Substitutions in an antibody Fv against a DUF1540 protein

The target is a DUF1540 domain-containing protein from Actinomycetes.

Target sequence: MADMPRILDCSVTSCSYNKDKNCGAAAITVGYSTSCTTFIPLTVKGGLERAKPFVGACQKADCVHNSALECTAAAISVGAGTADCLSFEAR

Starting Fv (heavy chain H: and light chain L:, each numbered sequentially): VH: QVQLLQSGAELVRPGASVTLSCKASGYTFTKSNLHWVKQTPVRGLDWIGAFNPRTDVIASNQKVKGRAILTADKSSSTAYMELRSLTSEDSAVYYCTRLKDDDDPAVWGTGTTVTVSS VL: DVLMTQTPLSLPVSLGGQASISCRSSQSVVDSSGNNYLEWYLQKPGQSPKLLIYKASNRDSGVPDRFSGSGSGTDFTLKISRVETEDLGVYYCFQNLQLPYTFGGGTKLEIK

All structures here are computed, and each change in binding is a prediction drawn from the modelled interface, not a measurement.

1. The first variant carries H:T55D in CDR-H2, and predicted affinity rises. H:Thr55 only grazes target Asn22, Ala51 and Lys52, and the aspartate is similarly peripheral, brushing Arg6, Ile7, Asn22 and Pro53. A negative charge may be welcome near Arg6, but contacts this faint do not explain the gain. The variant becomes the incumbent, the design on which the next substitution is made and against which it is judged.

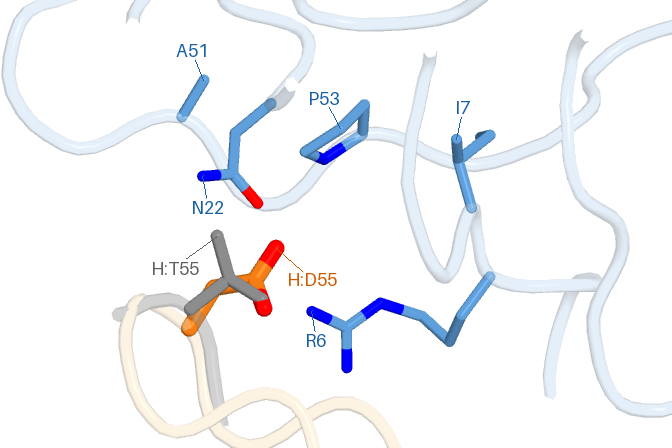
The site of H:T55D, with the old side chain in gray, the new one in orange, and target Arg6, Ile7, Asn22, Ala51 and Pro53 in blue. The close-ups each come from a single predicted structure, whose polar contacts are dashed; only those that persist from model to model count as bonds in the text.

2. With L:S33Y in CDR-L1, the variant scores below the incumbent. The tyrosine keeps the serine's hydrogen bond to the backbone of target Gly81 and also rests against that residue. The cost appears elsewhere: L:Ser32 loses hydrogen bonds to target Thr82 and Asp84, and L:Leu97 comes away from Leu86. Accommodating the ring probably shifts the loop enough to disturb its neighbours. The serine stays.

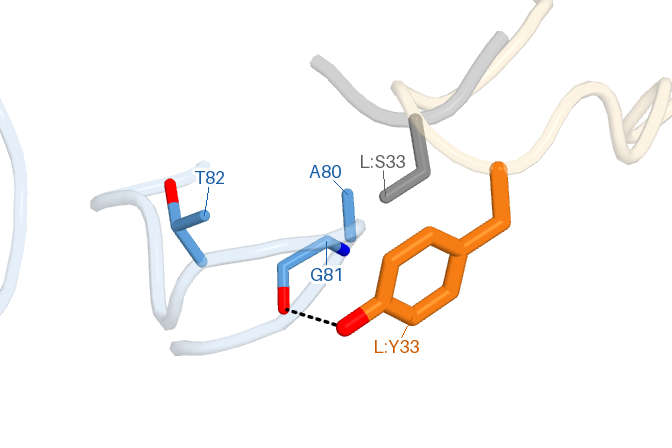
L:S33Y beside target Ala80, Gly81 and Thr82.

3. H:N33W, in CDR-H1, makes the Fv far less likely to bind, by the model. H:Asn33 hydrogen-bonds to target Asp9, whereas the tryptophan variant cannot be placed on the target with confidence. There are therefore no new contacts to inspect, but a reasonable inference is that the indole is too large for the space a short amide occupies. The substitution is dropped.

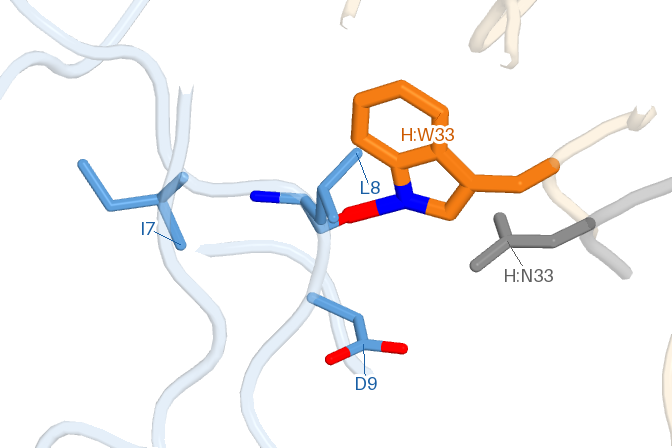
H:N33W with target Ile7, Leu8 and Asp9.

4. Substituting L:S32D in CDR-L1 has a strongly negative predicted effect. L:Ser32 is closely tied to the target, hydrogen-bonding to the backbone and side chain of Thr82 and engaging Asp84 through both its own side chain and its backbone. With aspartate, no reliable complex emerges. A carboxylate cannot donate a hydrogen bond as the hydroxyl does, and here it would face the like charge of Asp84, so both changes probably count against it. The incumbent stands.

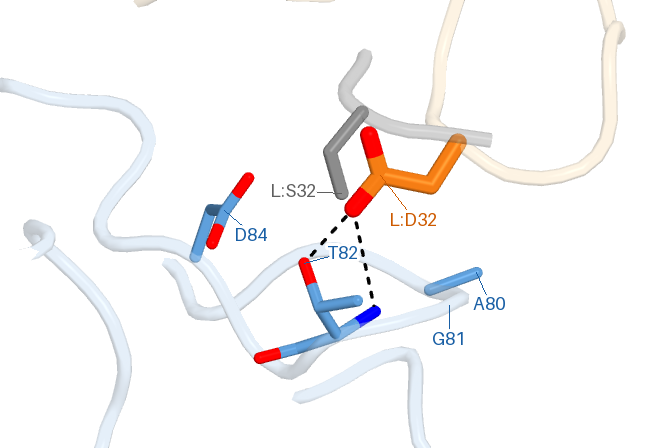
L:S32D near target Ala80, Gly81, Thr82 and Asp84.

5. The next variant has H:N33Y, and predicted affinity falls sharply. The asparagine's hydrogen bond to target Asp9 gives way to an arrangement too uncertain to interpret. Tyrosine can donate a hydrogen bond, but its hydroxyl lies much farther from the backbone, at the end of a rigid ring. As with tryptophan, bulk is the likely problem, and the asparagine is retained.

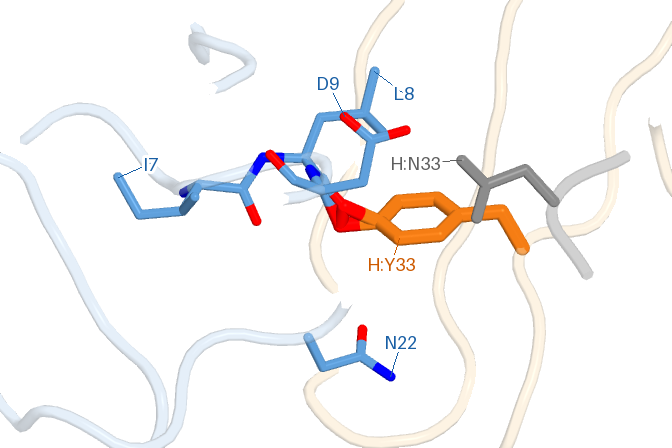
H:N33Y among target Ile7, Leu8, Asp9 and Asn22.

6. At the same position, H:N33M scores far below the incumbent. Methionine offers target Asp9 no donor to replace the amide, and the binding mode is again unresolved. Since this side chain is flexible and has no ring, aromatic shape cannot be the whole difficulty. What it shares with tryptophan and tyrosine is a longer reach than asparagine, which suggests a shallow site. It is not carried forward.

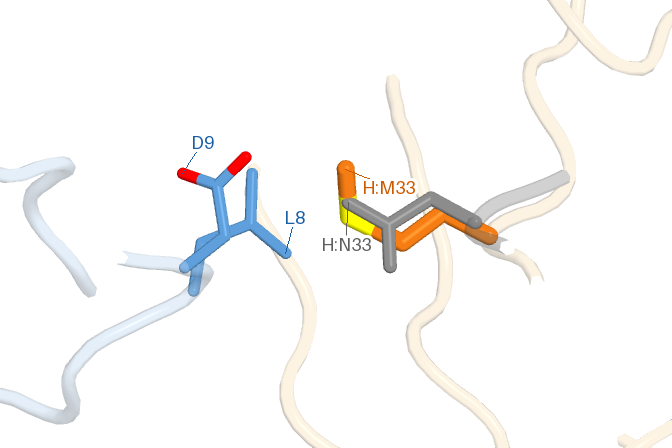
H:N33M next to target Leu8 and Asp9.

7. For L:S32Y, the predicted effect is negative. The tyrosine lies against target Thr82 and Asp84 but makes none of the serine's hydrogen bonds. Other contacts also disappear: the L:Ser33 bond to the Gly81 backbone, the H:Asp103 salt bridge with Lys21, and the L:Leu99 contact with Leu8. Taken with the aspartate result, this suggests that the site needs a small hydroxyl held close to the backbone, for which extra surface is a poor exchange. L:Ser32 remains.

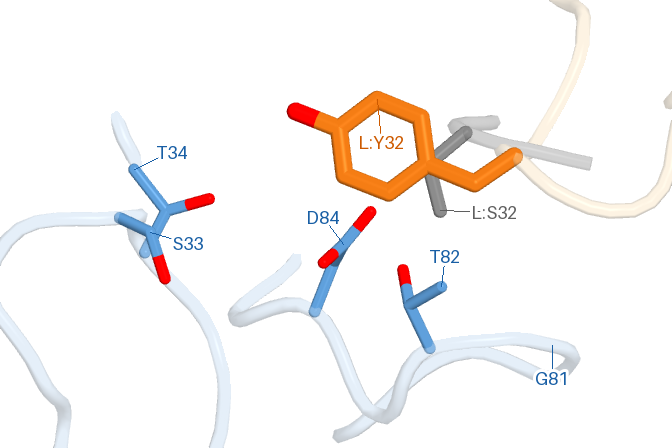
L:S32Y with target Ser33, Thr34, Gly81, Thr82 and Asp84.

8. H:K31Y, in CDR-H1, leaves the Fv less likely to bind, by the model. The lysine has only a glancing contact with target Asp20, and the tyrosine has no persistent partner at all. L:Leu99 also loses touch with target Leu8. Removing a positive charge near an aspartate may cost some attraction, although the local contacts say little about the decline. The lysine is kept.

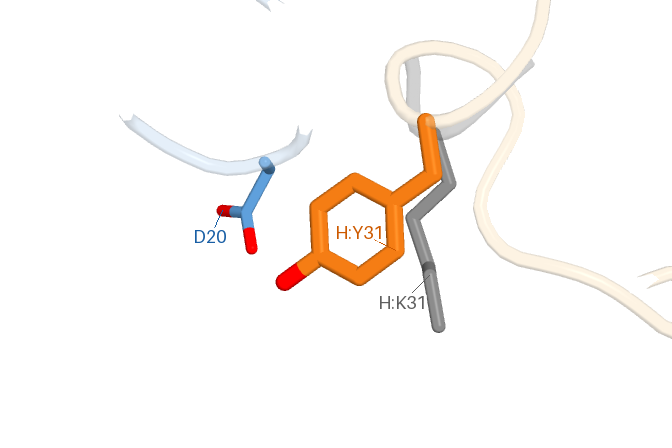
H:K31Y and target Asp20.

9. With H:N33V, predicted affinity is essentially unchanged. Valine gives up the hydrogen bond to target Asp9 and instead nestles against Leu8 and Asp9. In the light chain, L:Asp31 gains contact with target Ala80 and L:Ser32 with Thr82, while L:Leu97 and L:Leu99 withdraw from Leu86 and Leu8, respectively. The hydrogen bond is thus replaceable. Valine is tolerated where methionine, tyrosine and tryptophan are not, so compactness appears to matter more than polarity. With no advantage gained, the incumbent keeps its asparagine.

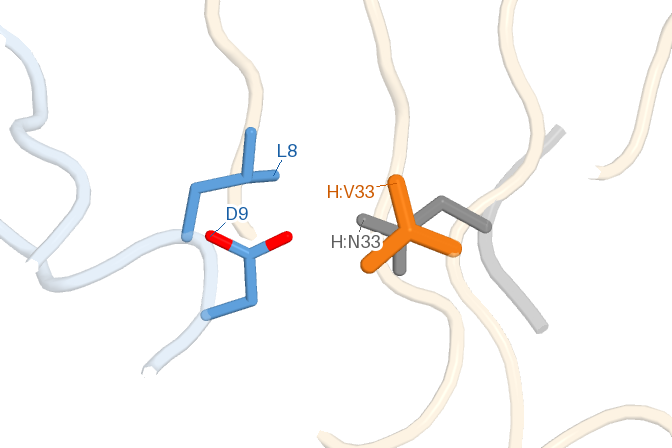
H:N33V beside target Leu8 and Asp9.

10. This variant combines H:D103N in CDR-H3 with L:L97F in CDR-L3, and it scores about level with the incumbent. Neutralizing H:Asp103 removes its salt bridge with target Lys21, and the asparagine finds no lasting contact. L:Phe97 meets target Leu86, as the leucine does. Either both substitutions matter little or their effects cancel, and the pair cannot distinguish these readings. Neither is adopted.

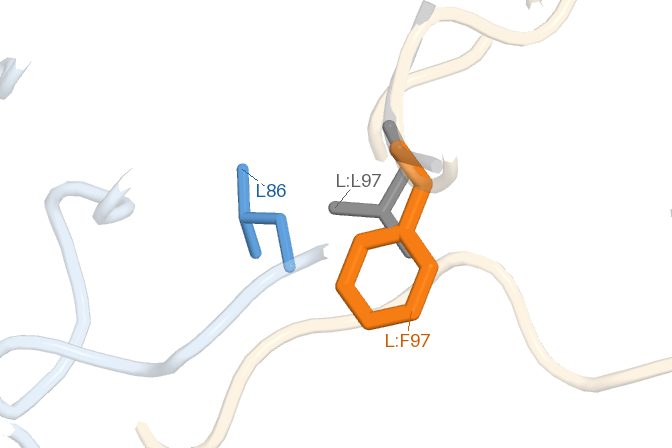
L:L97F alongside target Leu86.

11. When H:R54K in CDR-H2 is paired with L:L99F in CDR-L3, predicted affinity rises. H:Lys54 preserves the arginine's contact with target Asn22 but not its salt bridge with Asp20. L:Phe99 sits against target Leu8 and Ile76, the same partners as the leucine. In addition, H:Asn33 now touches Leu8, and the backbone of H:Asp55 hydrogen-bonds to target Arg6. The larger ring may fill the hydrophobic patch more fully, or the lysine may let CDR-H2 settle closer, but the gain cannot be assigned to either alone. Both pass into the new incumbent.

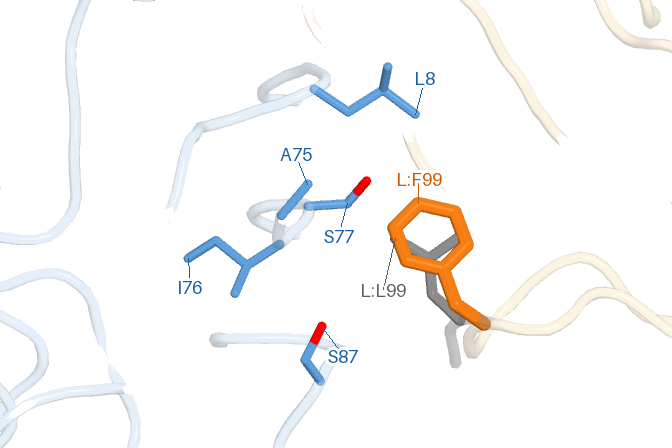
L:L99F with target Leu8, Ala75, Ile76, Ser77 and Ser87.

12. L:F99Y follows, and the variant is much less likely to bind, by the model. In place of the phenylalanine's contacts with target Leu8 and Ile76, there is no trustworthy docking arrangement. The side chains differ only by a hydroxyl, which points to a snug, nonpolar site. The added group may not fit, or it may be buried without a hydrogen-bonding partner. The incumbent is unchanged.

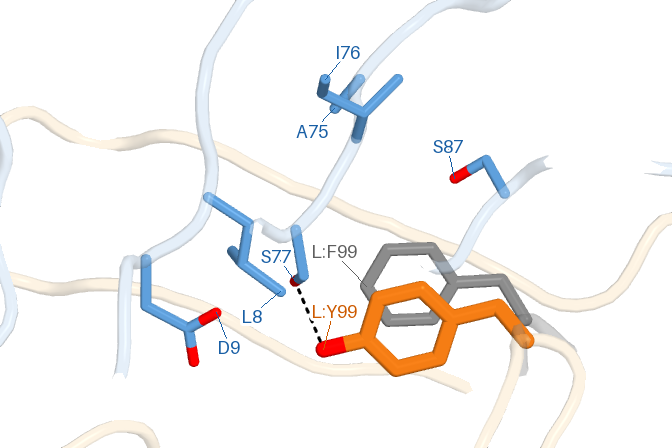
L:F99Y amid target Leu8, Asp9, Ala75, Ile76, Ser77 and Ser87.

13. Making L:F99N has a negative predicted effect. The asparagine holds no steady contact with the target, so the phenylalanine's packing against Leu8 and Ile76 goes unreplaced. A short polar amide is presumably ill suited to covering aliphatic side chains. Leucine and phenylalanine both engage this patch, and both polar replacements score lower, which argues for a purely hydrophobic residue. L:Phe99 is retained.

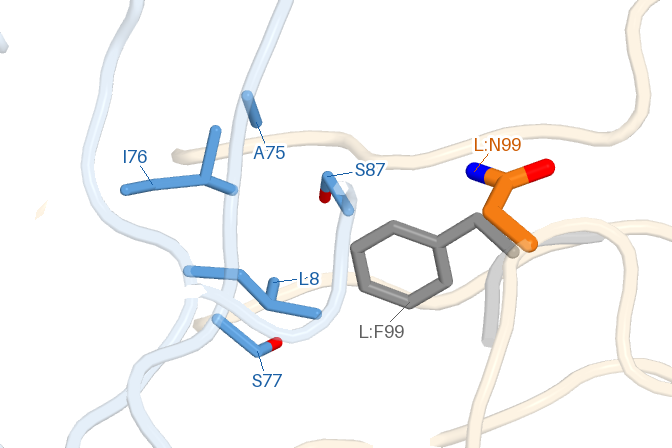
L:F99N near target Leu8, Ala75, Ile76, Ser77 and Ser87.

14. H:F51W in CDR-H2 and L:S33D in CDR-L1 together score below the incumbent. Position H:51 only skims target Leu8 with either ring. L:Ser33, which in this incumbent lightly brushes target Ala80, Gly81 and Thr82, becomes an aspartate resting on Ala80. The heavy chain rearranges: H:Asn52 and H:Ala59 gain contact with target Leu8 and H:Asp55 with Lys52, while H:Lys31 leaves Asp20, H:Asn33 leaves Leu8, and H:Asp55 loses a salt bridge with Arg6. Those losses may outweigh the gains, but which substitution is responsible remains open. Both are discarded.

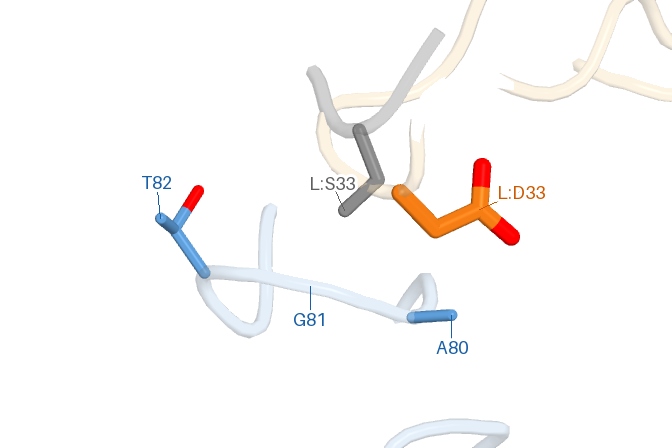
L:S33D by target Ala80, Gly81 and Thr82.

15. With H:N52T and H:V57Y, both in CDR-H2, predicted affinity falls steeply. In the incumbent, H:Asn52 hydrogen-bonds to target Asn22 and the backbone of Leu8, while H:Val57 lies along Arg6, Ile7 and Leu8. The variant yields no dependable complex. Threonine may be too short to bridge the amide's partners, and tyrosine may crowd the target, and either could account for the result. Neither is kept.

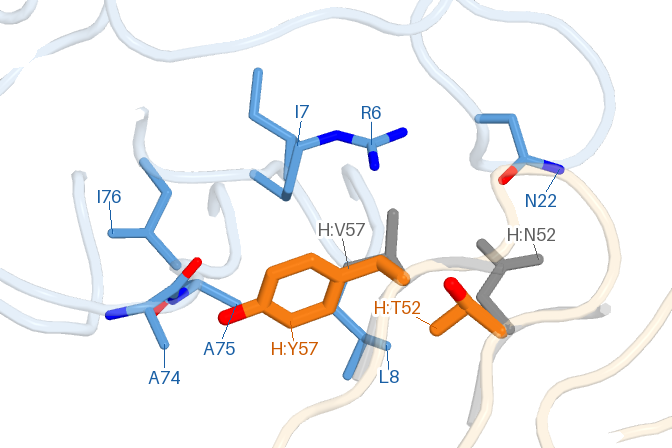
H:N52T and H:V57Y overlaid on the incumbent's pose, with target Arg6, Ile7, Leu8, Asn22, Ala74, Ala75 and Ile76.

16. H:V57A, made alone, has a positive predicted effect. Alanine keeps the valine's contacts with target Arg6 and Leu8 and gives up Ile7. Meanwhile, H:Asp56 forms a salt bridge with target Lys52, and L:Phe99 extends its contact to Ala75. Trimming the side chain plausibly lets the surrounding surfaces close together, a reading consistent with the poor showing of the variant that has tyrosine here. This variant becomes the incumbent.

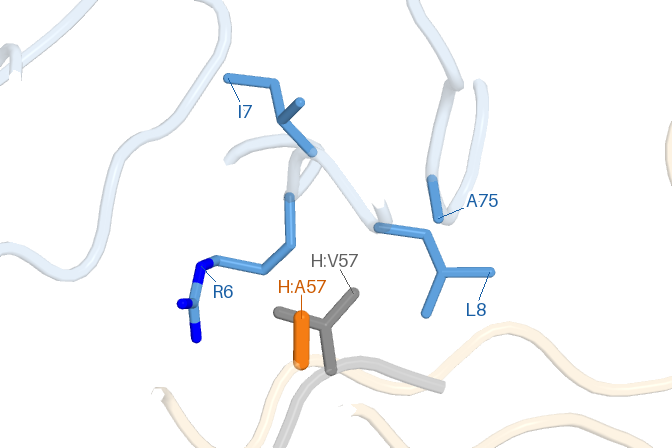
H:V57A with target Arg6, Ile7, Leu8 and Ala75.

17. Combining H:N52W in CDR-H2 with L:Y37R in CDR-L1 makes the Fv far less likely to bind, by the model. H:Asn52 supplies hydrogen bonds to target Asn22 and the Leu8 backbone, whereas L:Tyr37 is only at the fringe of Leu86. The variant's position on the target is too uncertain to describe. Loss of the amide is the likelier cause, since both variants lacking it score very poorly, but each carries a second substitution that could contribute. The incumbent stands.

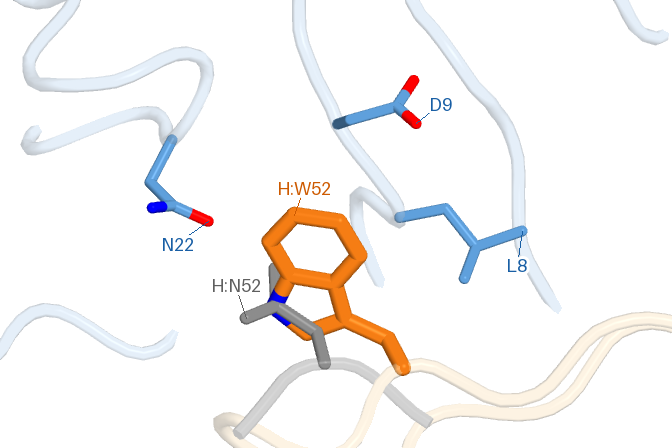
H:N52W beside target Leu8, Asp9 and Asn22.

The best design overall is variant 16, which carries H:R54K, H:T55D, H:V57A and L:L99F. It scores far above the starting Fv, and its interface is modelled with confidence.

Final Fv: VH: QVQLLQSGAELVRPGASVTLSCKASGYTFTKSNLHWVKQTPVRGLDWIGAFNPKDDAIASNQKVKGRAILTADKSSSTAYMELRSLTSEDSAVYYCTRLKDDDDPAVWGTGTTVTVSS VL: DVLMTQTPLSLPVSLGGQASISCRSSQSVVDSSGNNYLEWYLQKPGQSPKLLIYKASNRDSGVPDRFSGSGSGTDFTLKISRVETEDLGVYYCFQNLQFPYTFGGGTKLEIK

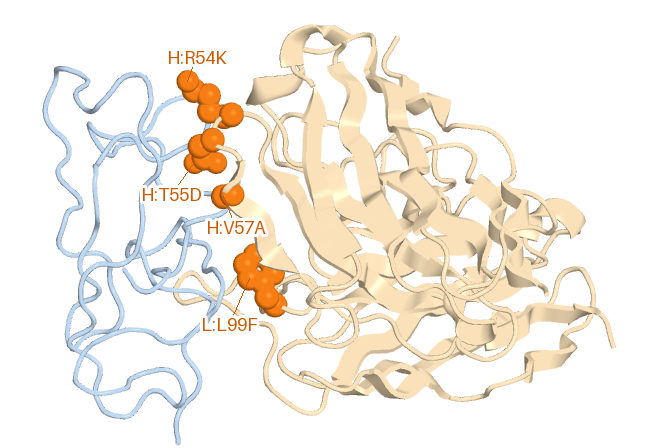
The whole final complex, with the target in pale blue, the Fv in pale orange, and side chains that differ from the start as orange spheres.

The predictions favor a close, mostly nonpolar fit around target Leu8, which H:Asn33, H:Ala50, H:Ala57 and L:Phe99 all contact. Position H:33 appears to need a compact side chain, asparagine or valine, and H:57 does better with alanine than with valine. Position L:99, which also covers target Ala75 and Ile76, suits a large hydrophobic residue without a polar tip. Nearby, L:Leu97 contacts target Leu86, and L:Gln98 hydrogen-bonds to the backbone of Leu86 and Phe88.

Around this core, the model favors small polar residues that make precise hydrogen bonds: L:Ser32 to target Thr82 and Asp84, L:Ser33 to the Gly81 backbone, and probably H:Asn52 to Asn22 and the Leu8 backbone. Acidic residues complement the target's positive charges, with H:Asp55 pairing with Arg6, H:Asp56 with Lys52, and H:Asp101 and H:Asp102 with Lys21. H:Lys31 lies against target Asp20, and H:Lys54 meets Asn22 and the Glu49 backbone.

The changes to avoid, by these predictions, are long or aromatic side chains at H:33, aspartate or tyrosine at L:32, tyrosine at H:31 or L:33, and polar groups at L:99. Replacing H:Asn52 or enlarging H:57 also looks risky, though that evidence comes only from paired substitutions.